# Designing a minibinder for a pyridoxamine 5'-phosphate oxidase family protein

The target is a pyridoxamine 5'-phosphate oxidase family protein from Bacillota.

Target sequence: MRRRDREIKEFNEILQVILDCDSLVLGLNDEGYPYLVPLNFGMDIEDGQLYLYFHCAKEGKKLDLIQKDNRATFEMDRAHQLVLNDEKMSCTMEYESVTGKGFIEIVSEDKKIKGLKILMKHYHVSEFPFSLKPVKNTTVFRLKVIELKGKRRKVSVK

Starting binder: MNSDERLKEALRMLRELEKKAGDDEEAKKSLKEFIKFVKEDPEGEAAKEARRFLRFFQFNADDDEFKAISFVILLGALRRIMERHLRRRRQ

Modelled complex:
């Protein structure tokens, strides 16, 4: 009952929480402990499949781990509000969160600019003073999401 | 670190981003507006959200193209934070 009353059941509501988040923490497999990295992301749906898009440098621990095991998890959250009720002597943290898992894919060079535009769209960046040119020292990767769970805790909504 | 020290750190980071904007006057304008917005209510939710976001964001790339893309995304995120809280004030 506790976990079910916080569950966001509607897919479109979960998508709205994702759209309202600014960053997520990506979890990668690192020999028995998860390697956690906070990342900016973009969201796209292709033929009913949810993808989360990221960028990084051409080299680094993230890419090394992805090549060994492309399974990943993520968590994002927002709207934290501490609500105090002095009459009941209670304290509740409100929040919204999304967790999930899937498989990481490196975005091919011919689709890299599209991936960067998906990233920038999340932050309402359609045009910026900086010219977007092909960037050879940036890697774009995406998470093909196979499981998605949303949670929300709100104090009595009237 | 207390909340005053955290705010000073965040403002320092925002001013460093302003310097890194170089000749990009739109980026500088956006950062100046955000800095002013945060200073008007340093204990408000916008300032707290900005500090939390800046703490997660790393801008230490040695590649100019990667750094430029990361900078654009960061400016977009800060603008989103400001716009959310301005909407709340008008309501």
């Amino acid at each position: 009952m506790r976990r079910r009353d916080r569950e966001i059941k509607e897919f479109n509501e979960i998508l709205q929480v994702i759209l309202d988040c600014d960053s997520l923490v990506l979890g990668l497999n690192d020999e028995g402990y998860p390697y956690l990295v906070p990342l900016n992301f973009g969201m796209d749906i292709e033929d009913g499949q949810l993808y989360l898009y990221f960028h990084c440098a051409k080299e680094g621990k993230k890419l090394d781990l992805i090549q060994k095991d492309n399974r990943a998890t993520f968590e994002m959250d927002r709207a934290h509000q501490l609500v105090l009720n002095d009459e009941k002597m209670s304290c509740t943290m409100e929040y919204e969160s999304v967790t999930g898992k899937g498989f990481i894919e490196i975005v091919s060079e011919d689709k890299k600019i599209k991936g960067l535009k998906i990233l920038m769209k999340h932050y309402h960046v359609s045009e910026f003073p900086f010219s977007l040119k092909p960037v050879k020292n940036t890697t774009v990767f995406r998470l093909k999401v196979i499981e998605l769970k949303g949670k929300r805790r709100k104090v009595s909504v009237k | 670190m207390n909340s005053d020290e955290r705010l000073k750190e965040a403002l320092r980071m925002l001013r460093e981003l302003e310097k890194k904007a170089g000749d990009d006057e739109e980026a500088k304008k956006s950062l100046k507006e955000f800095i002013k917005f945060v200073k008007e209510d340093p204990e408000g939710e916008a300032a707290k959200e900005a500090r939390r976001f800046l703490r997660f964001f790393q801008f230490n790339a040695d590649d100019d193209e990667f750094k430029a893309i990361s900078f654009v995304i960061l400016l977009g995120a800060l603008r989103r934070i400001m716009e959310r809280h301005l909407r709340r004030r008008r309501q």

All structures and binding outcomes here are computed predictions, not measurements.

## Variant 1

Consider I73→K + R80→A in the starting binder, which is the current lead. Does predicted binding rise, fall or hold? It falls, so both mutations are dropped.

Both sit on binder helix 4. I73 rests against target N40, L119 and Y123, while R80 pairs with target D22 and hydrogen-bonds to L19 and H122. The variant cannot be placed reliably. Burying a charge at 73 or emptying position 80 could each be responsible.

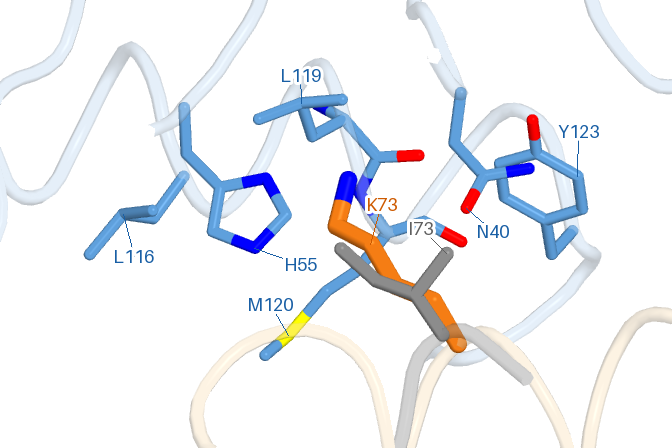
I73→K, laid onto the earlier pose near target N40, L119 and Y123, with the old side chain gray, the new one orange and target residues blue. Throughout, dashed lines are the polar contacts of just the one model drawn; the text follows the consensus of the predictions, so the two can differ.

## Variant 2

After D63→E + A68→E, does predicted binding go down? No, it stays about level, and the current lead stands.

Binder loop residue 63 goes from grazing target N137 to grazing A57. On helix 4, E68 reaches target P134, where alanine had no steady partner. These contacts seem too peripheral to matter.

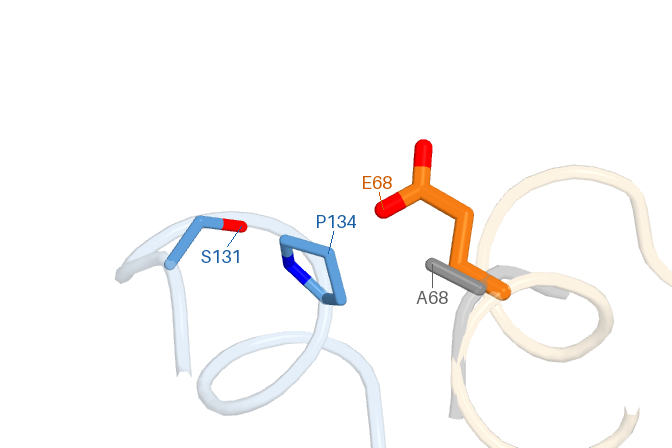
A68→E beside target S131 and P134.

## Variant 3

Is F56→L + G76→A predicted to bind better than the current lead? No, it comes out worse and is set aside.

Binder F56, on helix 3, lies against target P38, and G76, on helix 4, just brushes target Y123 and V125. The variant has no convincing docked position, and this pair alone cannot show which mutation is at fault.

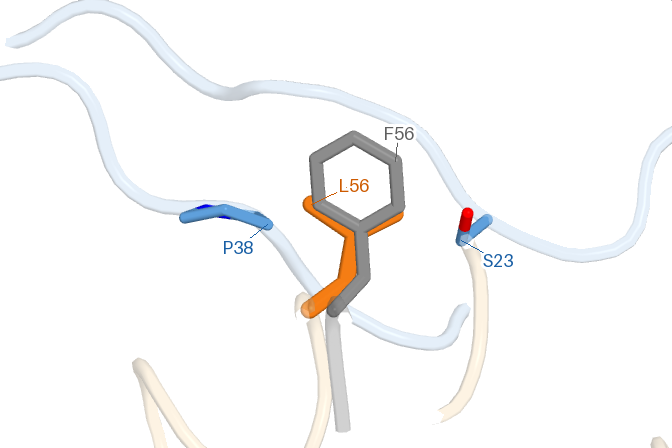
F56→L beside target S23 and P38.

## Variant 4

What happens to predicted affinity with V72→A? It rises, and this variant becomes the current lead.

On binder helix 4, valine touches target M120 and F128, whereas alanine keeps only F128. Elsewhere, binder R52 gains a salt bridge to target D77. The smaller side chain may let the helix settle more comfortably against the target.

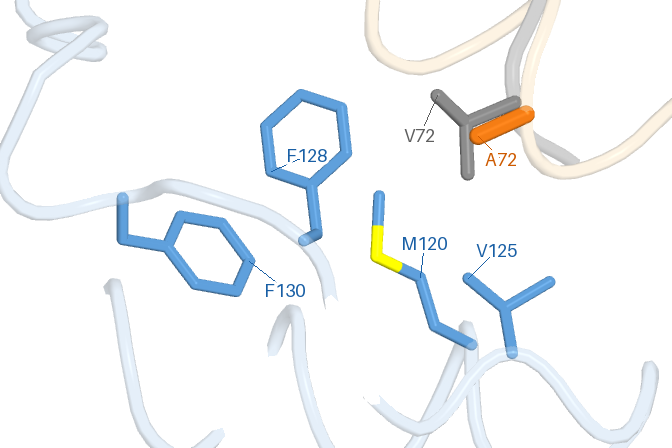
V72→A among target M120, V125, F128 and F130.

## Variant 5

How does A72→V + R80→L alter predicted recognition of the target? It worsens sharply, so the current lead keeps A72 and R80.

Restoring valine beside target F128 undoes the previous gain. Leucine at binder position 80 cannot make arginine's polar bonds to target L19, D22 and H122, and may offer too little packing in exchange. With no dependable model of the complex, the blame is hard to divide.

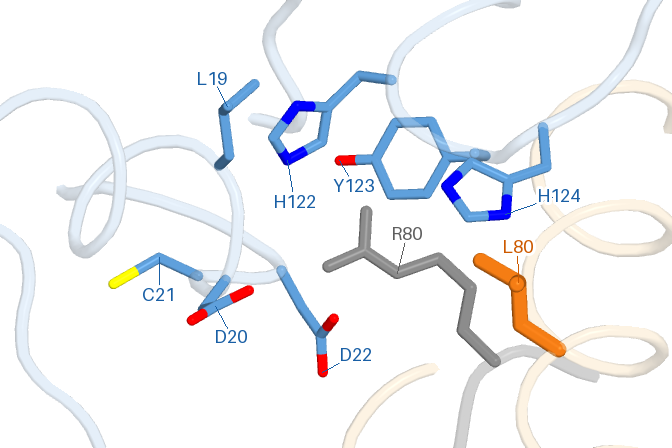
R80→L near target L19, D22, H122 and Y123.

## Variant 6

Consider E49→R + F53→N. Does it raise, lower or preserve predicted binding? It raises it, and both mutations enter the current lead.

Both lie on binder helix 3. E49 has no steady partner, but R49 forms a salt bridge with target D22 and a hydrogen bond to the D20 backbone. F53 leans on target D22 and N40, while N53 hydrogen-bonds to D22. Binder R84 also switches its salt bridge from target D22 to D20.

A positive charge and a hydrogen-bond donor plausibly suit this acidic loop, though neither is tested alone.

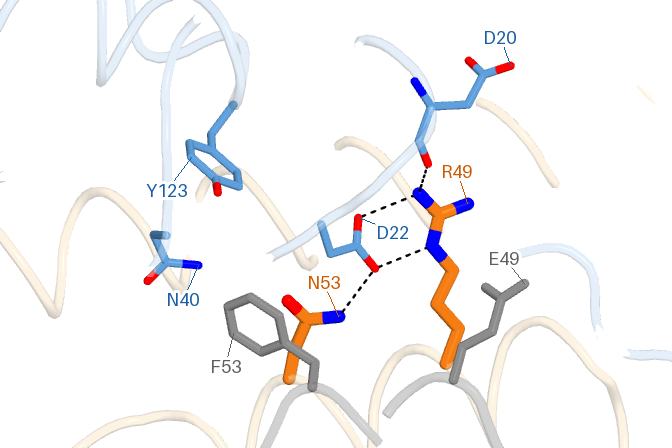
E49→R + F53→N near target D20, D22, N40 and Y123.

## Variant 7

Does G76→A weaken predicted binding? Yes, severely, and glycine stays.

Binder G76 only skims target Y123 and V125, yet adding a methyl group leaves no trustworthy pose. The helix probably passes too close to admit a side chain. This mutation could also account for the setback in variant 3.

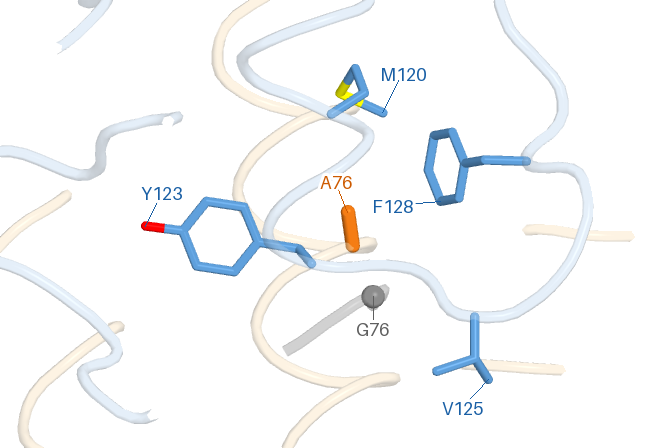
G76→A facing target M120, Y123, V125 and F128.

## Variant 8

Suppose someone claims that D63→Y binds better than the current lead. Do the predictions agree? No, they put it lower, and D63 stays.

Neither residue at this binder loop position holds a steady target contact. Farther away, binder F66 and A68 gain packing, while R49 and N53 lose hydrogen bonds to target D20 and D22. The effect looks indirect, and local contacts do not explain it.

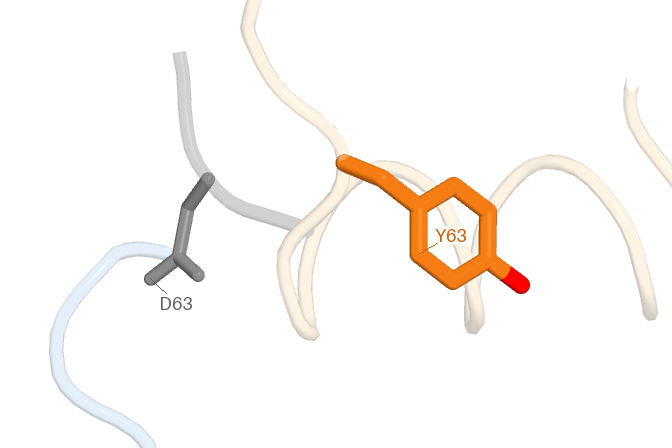
D63→Y, with the old binder laid onto the new pose and no target residue near enough to draw.

## Variant 9

How does predicted affinity respond to F66→L? It holds about steady, so the current lead is unchanged.

On binder helix 4, F66 sits against target H55 and C56, while leucine touches A57 instead. Neighbouring E65 and I69 give up some contacts at little apparent cost. Another sizeable hydrophobic residue seems able to replace the ring.

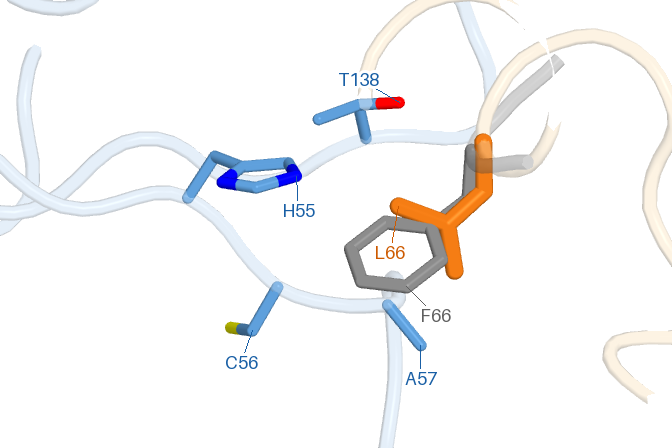
F66→L beside target H55, C56, A57 and T138.

## Variant 10

What does G76→W do to predicted recognition? It makes it far worse, and the mutation is discarded.

Tryptophan puts a large ring system where binder helix 4 slides past target Y123 and V125, and no credible complex emerges. As with alanine, lack of room is the likely cause.

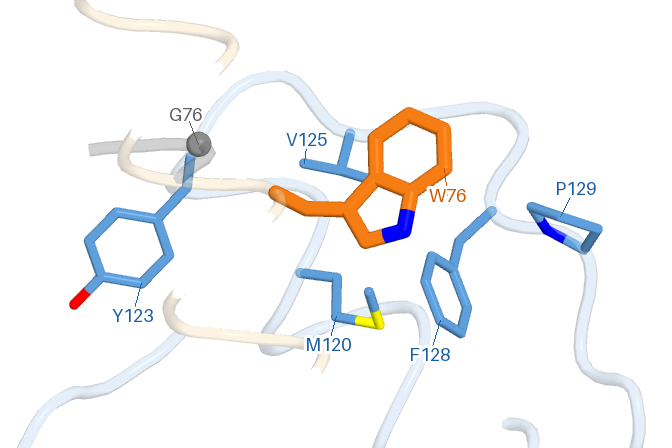
G76→W near target M120, Y123, V125, F128 and P129.

## Variant 11

Take F56→N. Is predicted binding stronger, weaker or similar? It is similar, and the current lead keeps F56.

The binder's phenylalanine spans target S23, P38, L39 and N40. Asparagine retains P38 and hydrogen-bonds to S23. Binder F59 and N60 also engage P38, and R52 pairs with target D77, although E65 loses contacts with V135 and K136. The new interactions may offset the lost packing.

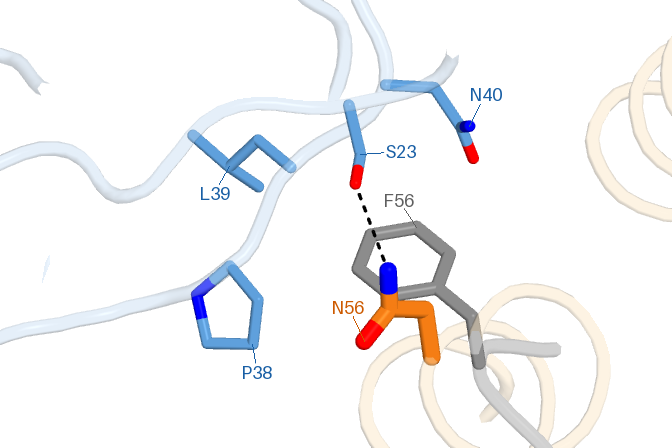
F56→N beside target S23, P38, L39 and N40.

## Variant 12

After F56→S, does predicted binding go down? Yes, it does, so serine is not kept.

Binder S56 has no lasting contact with the target patch around P38, probably because it is too short. Despite some gains along helix 4, binder R49 and N53 also lose their polar bonds to target D20 and D22. Position 56 may help hold helix 3 in place.

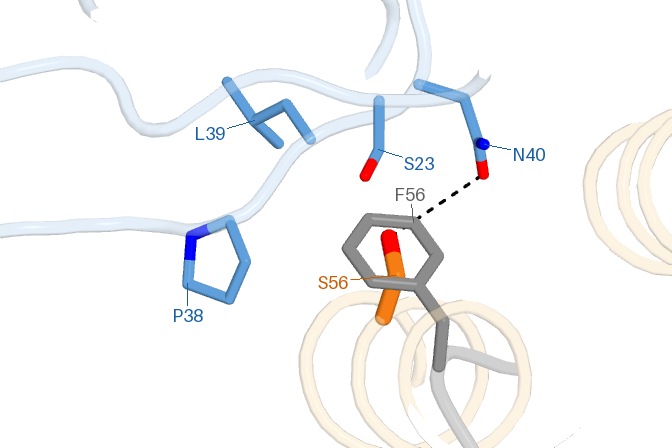
F56→S near target S23, P38, L39 and N40.

## Variant 13

Is E65→W a better predicted binder than the current lead? No, it is far worse, and glutamate stays.

On binder helix 4, E65 nestles into the target loop and hydrogen-bonds to the backbone from V135 to T138. Tryptophan lies against target F128 and V135 but makes none of those bonds, and binder I69 loses target T138. Greasy bulk appears a poor substitute for a carboxylate that can accept backbone hydrogen bonds.

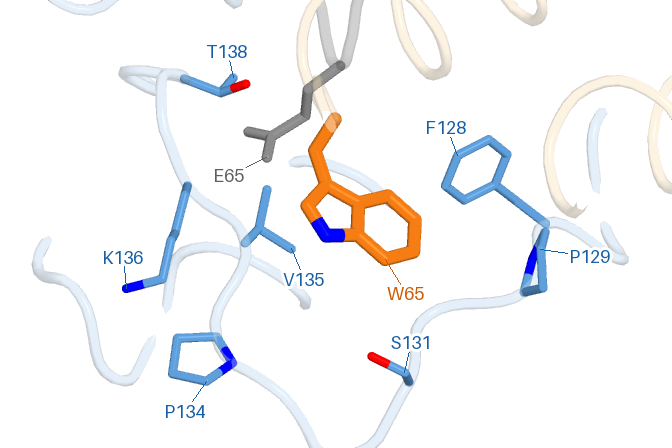
E65→W near target F128, P134, V135, K136 and T138.

## Variant 14

What change in predicted affinity follows F56→M? Very little, and the current lead stands.

Methionine covers the same target residues as the binder's phenylalanine: S23, P38, L39 and N40. Its long, flexible chain seems to fill in for the ring. Binder E65 again loses some hold on target V135 and K136, so part of that grip appears dispensable.

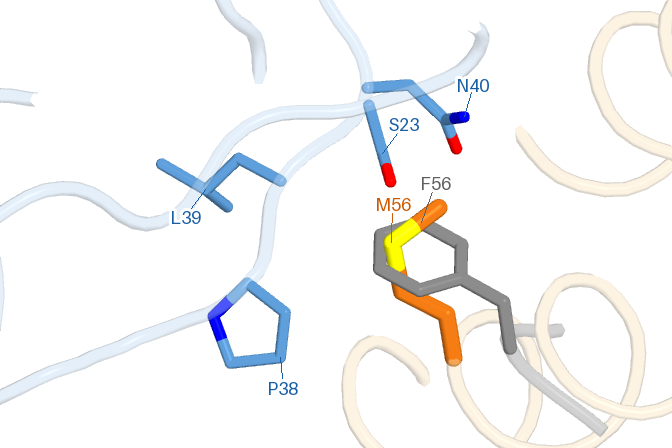
F56→M against target S23, P38, L39 and N40.

## Variant 15

How does F56→Y + G76→I affect predicted recognition? It deteriorates greatly, and neither mutation is carried forward.

Tyrosine adds a hydroxyl to the binder ring facing target P38, while isoleucine adds branched bulk opposite target Y123 and V125. The binding position becomes uncertain. Given variants 7 and 10, crowding at 76 is the likely cause, which leaves tyrosine's own effect unknown.

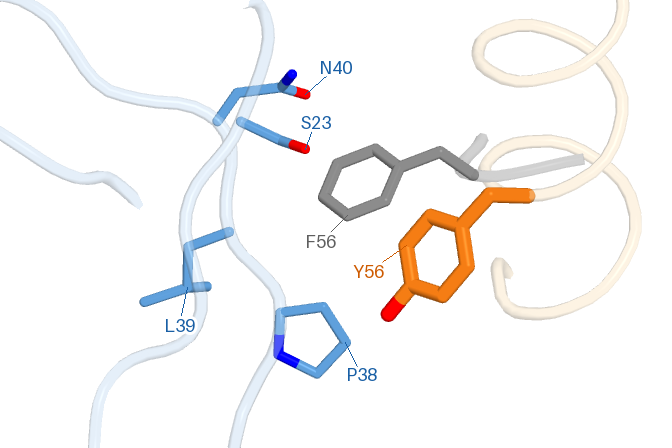
F56→Y, laid onto the earlier pose beside target S23, P38, L39 and N40.

## Variant 16

Consider R80→F. Does it raise, lower or preserve predicted binding? It raises it greatly, and this variant becomes the current lead.

The binder gives up arginine's salt bridge to target D22 and its hydrogen bonds to L19 and H122. Phenylalanine instead packs against target D20, C21, D22 and Y123. On helix 3, binder R49 trades its bond to the target D20 backbone for polar bonds to D77, and E45 meets target H80.

A broad, flat ring may fit here especially well, with R49 and N53 still attending to target D22. Alanine and leucine lack that shape, but they were tried only alongside other mutations and before R49 and N53 arrived.

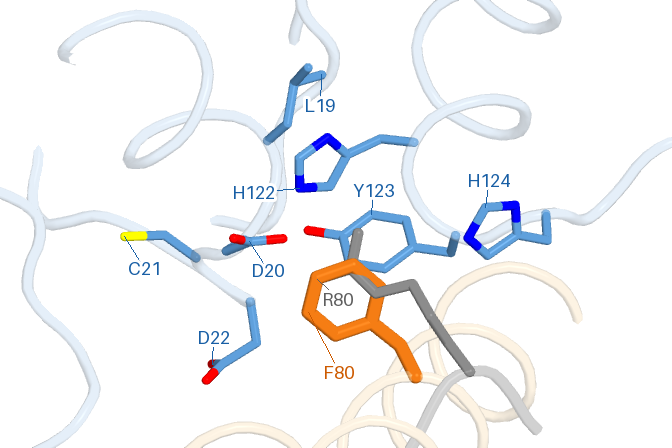
R80→F among target D20, C21, D22, H122 and Y123.

## Variant 17

Does F56→I lower predicted binding? Yes, and the current lead retains phenylalanine.

Isoleucine keeps target P38 and L39 but misses S23 and N40, and binder D63 loses a hydrogen bond to target N137. Phenylalanine, methionine and asparagine all reach S23, while isoleucine and serine do not, so reach and shape may matter more than hydrophobicity.

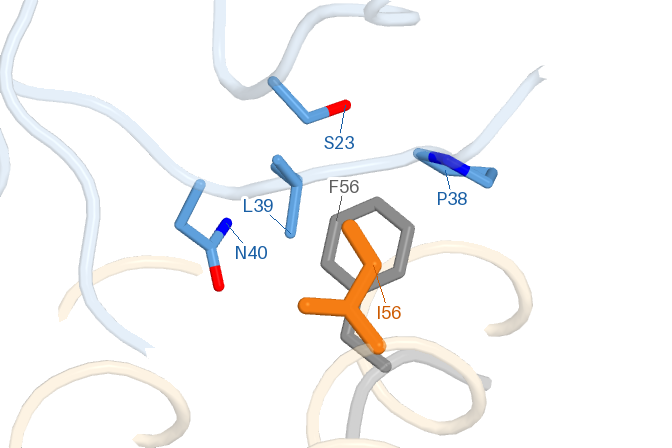
F56→I beside target S23, P38, L39 and N40.

## Variant 18

Would you agree that F66→D improves on the current lead? The prediction disagrees: binding is far worse, and F66 stays.

The binder's ring covers target H55, C56, A57 and T138. Aspartate abandons them for P134 and N137, and binder D63 loses target N137. Since leucine is tolerated, the likely problem is a short, charged side chain where nonpolar packing is needed.

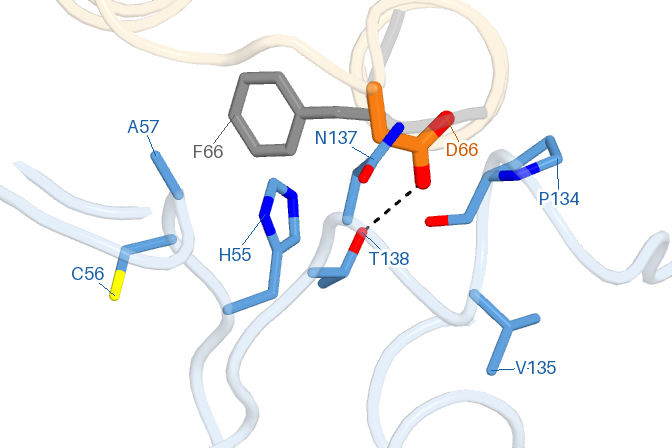
F66→D near target H55, C56, A57, P134, N137 and T138.

## What this target wants from a binder

The best design overall is variant 16, which carries E49→R + F53→N + V72→A + R80→F. Its modelled interface is confident, and it is predicted to bind far better than the starting binder.

Final binder: MNSDERLKEALRMLRELEKKAGDDEEAKKSLKEFIKFVKEDPEGEAAKRARRNLRFFQFNADDDEFKAISFAILLGALRFIMERHLRRRRQ

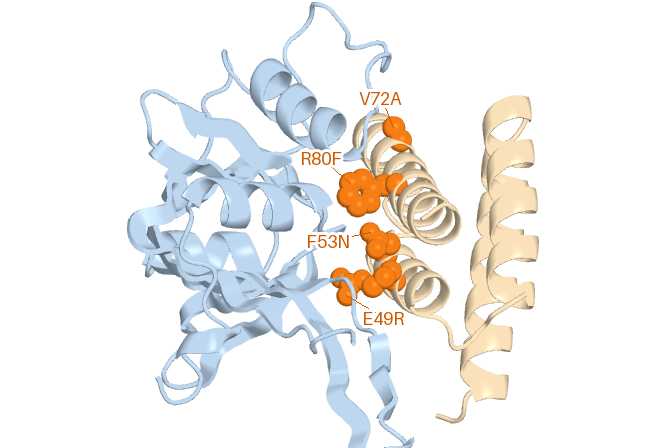
The final complex, with the target pale blue, the binder pale orange and side chains that differ from the start as orange spheres.

The predictions favor a closely seated, largely nonpolar face on binder helix 4. It needs a sizeable hydrophobic residue at 66 near target H55 to A57, small alanine at 72 against target F128, glycine at 76, and phenylalanine at 80 between target D22 and Y123. Binder I69, I73 and A77 complete this face, and S70 hydrogen-bonds to target H55, though none of these is tested alone.

Around that core, the predictions favor polar partners: binder R49 and N53 together at target D22, and E65 at the backbone of the target loop around K136. Binder position 56 does best with a side chain that reaches both target S23 and P38, such as phenylalanine, methionine or asparagine.

In the binder, the predictions argue against any side chain at 76, aspartate at 66, tryptophan at 65, tyrosine at 63, and serine or isoleucine at 56.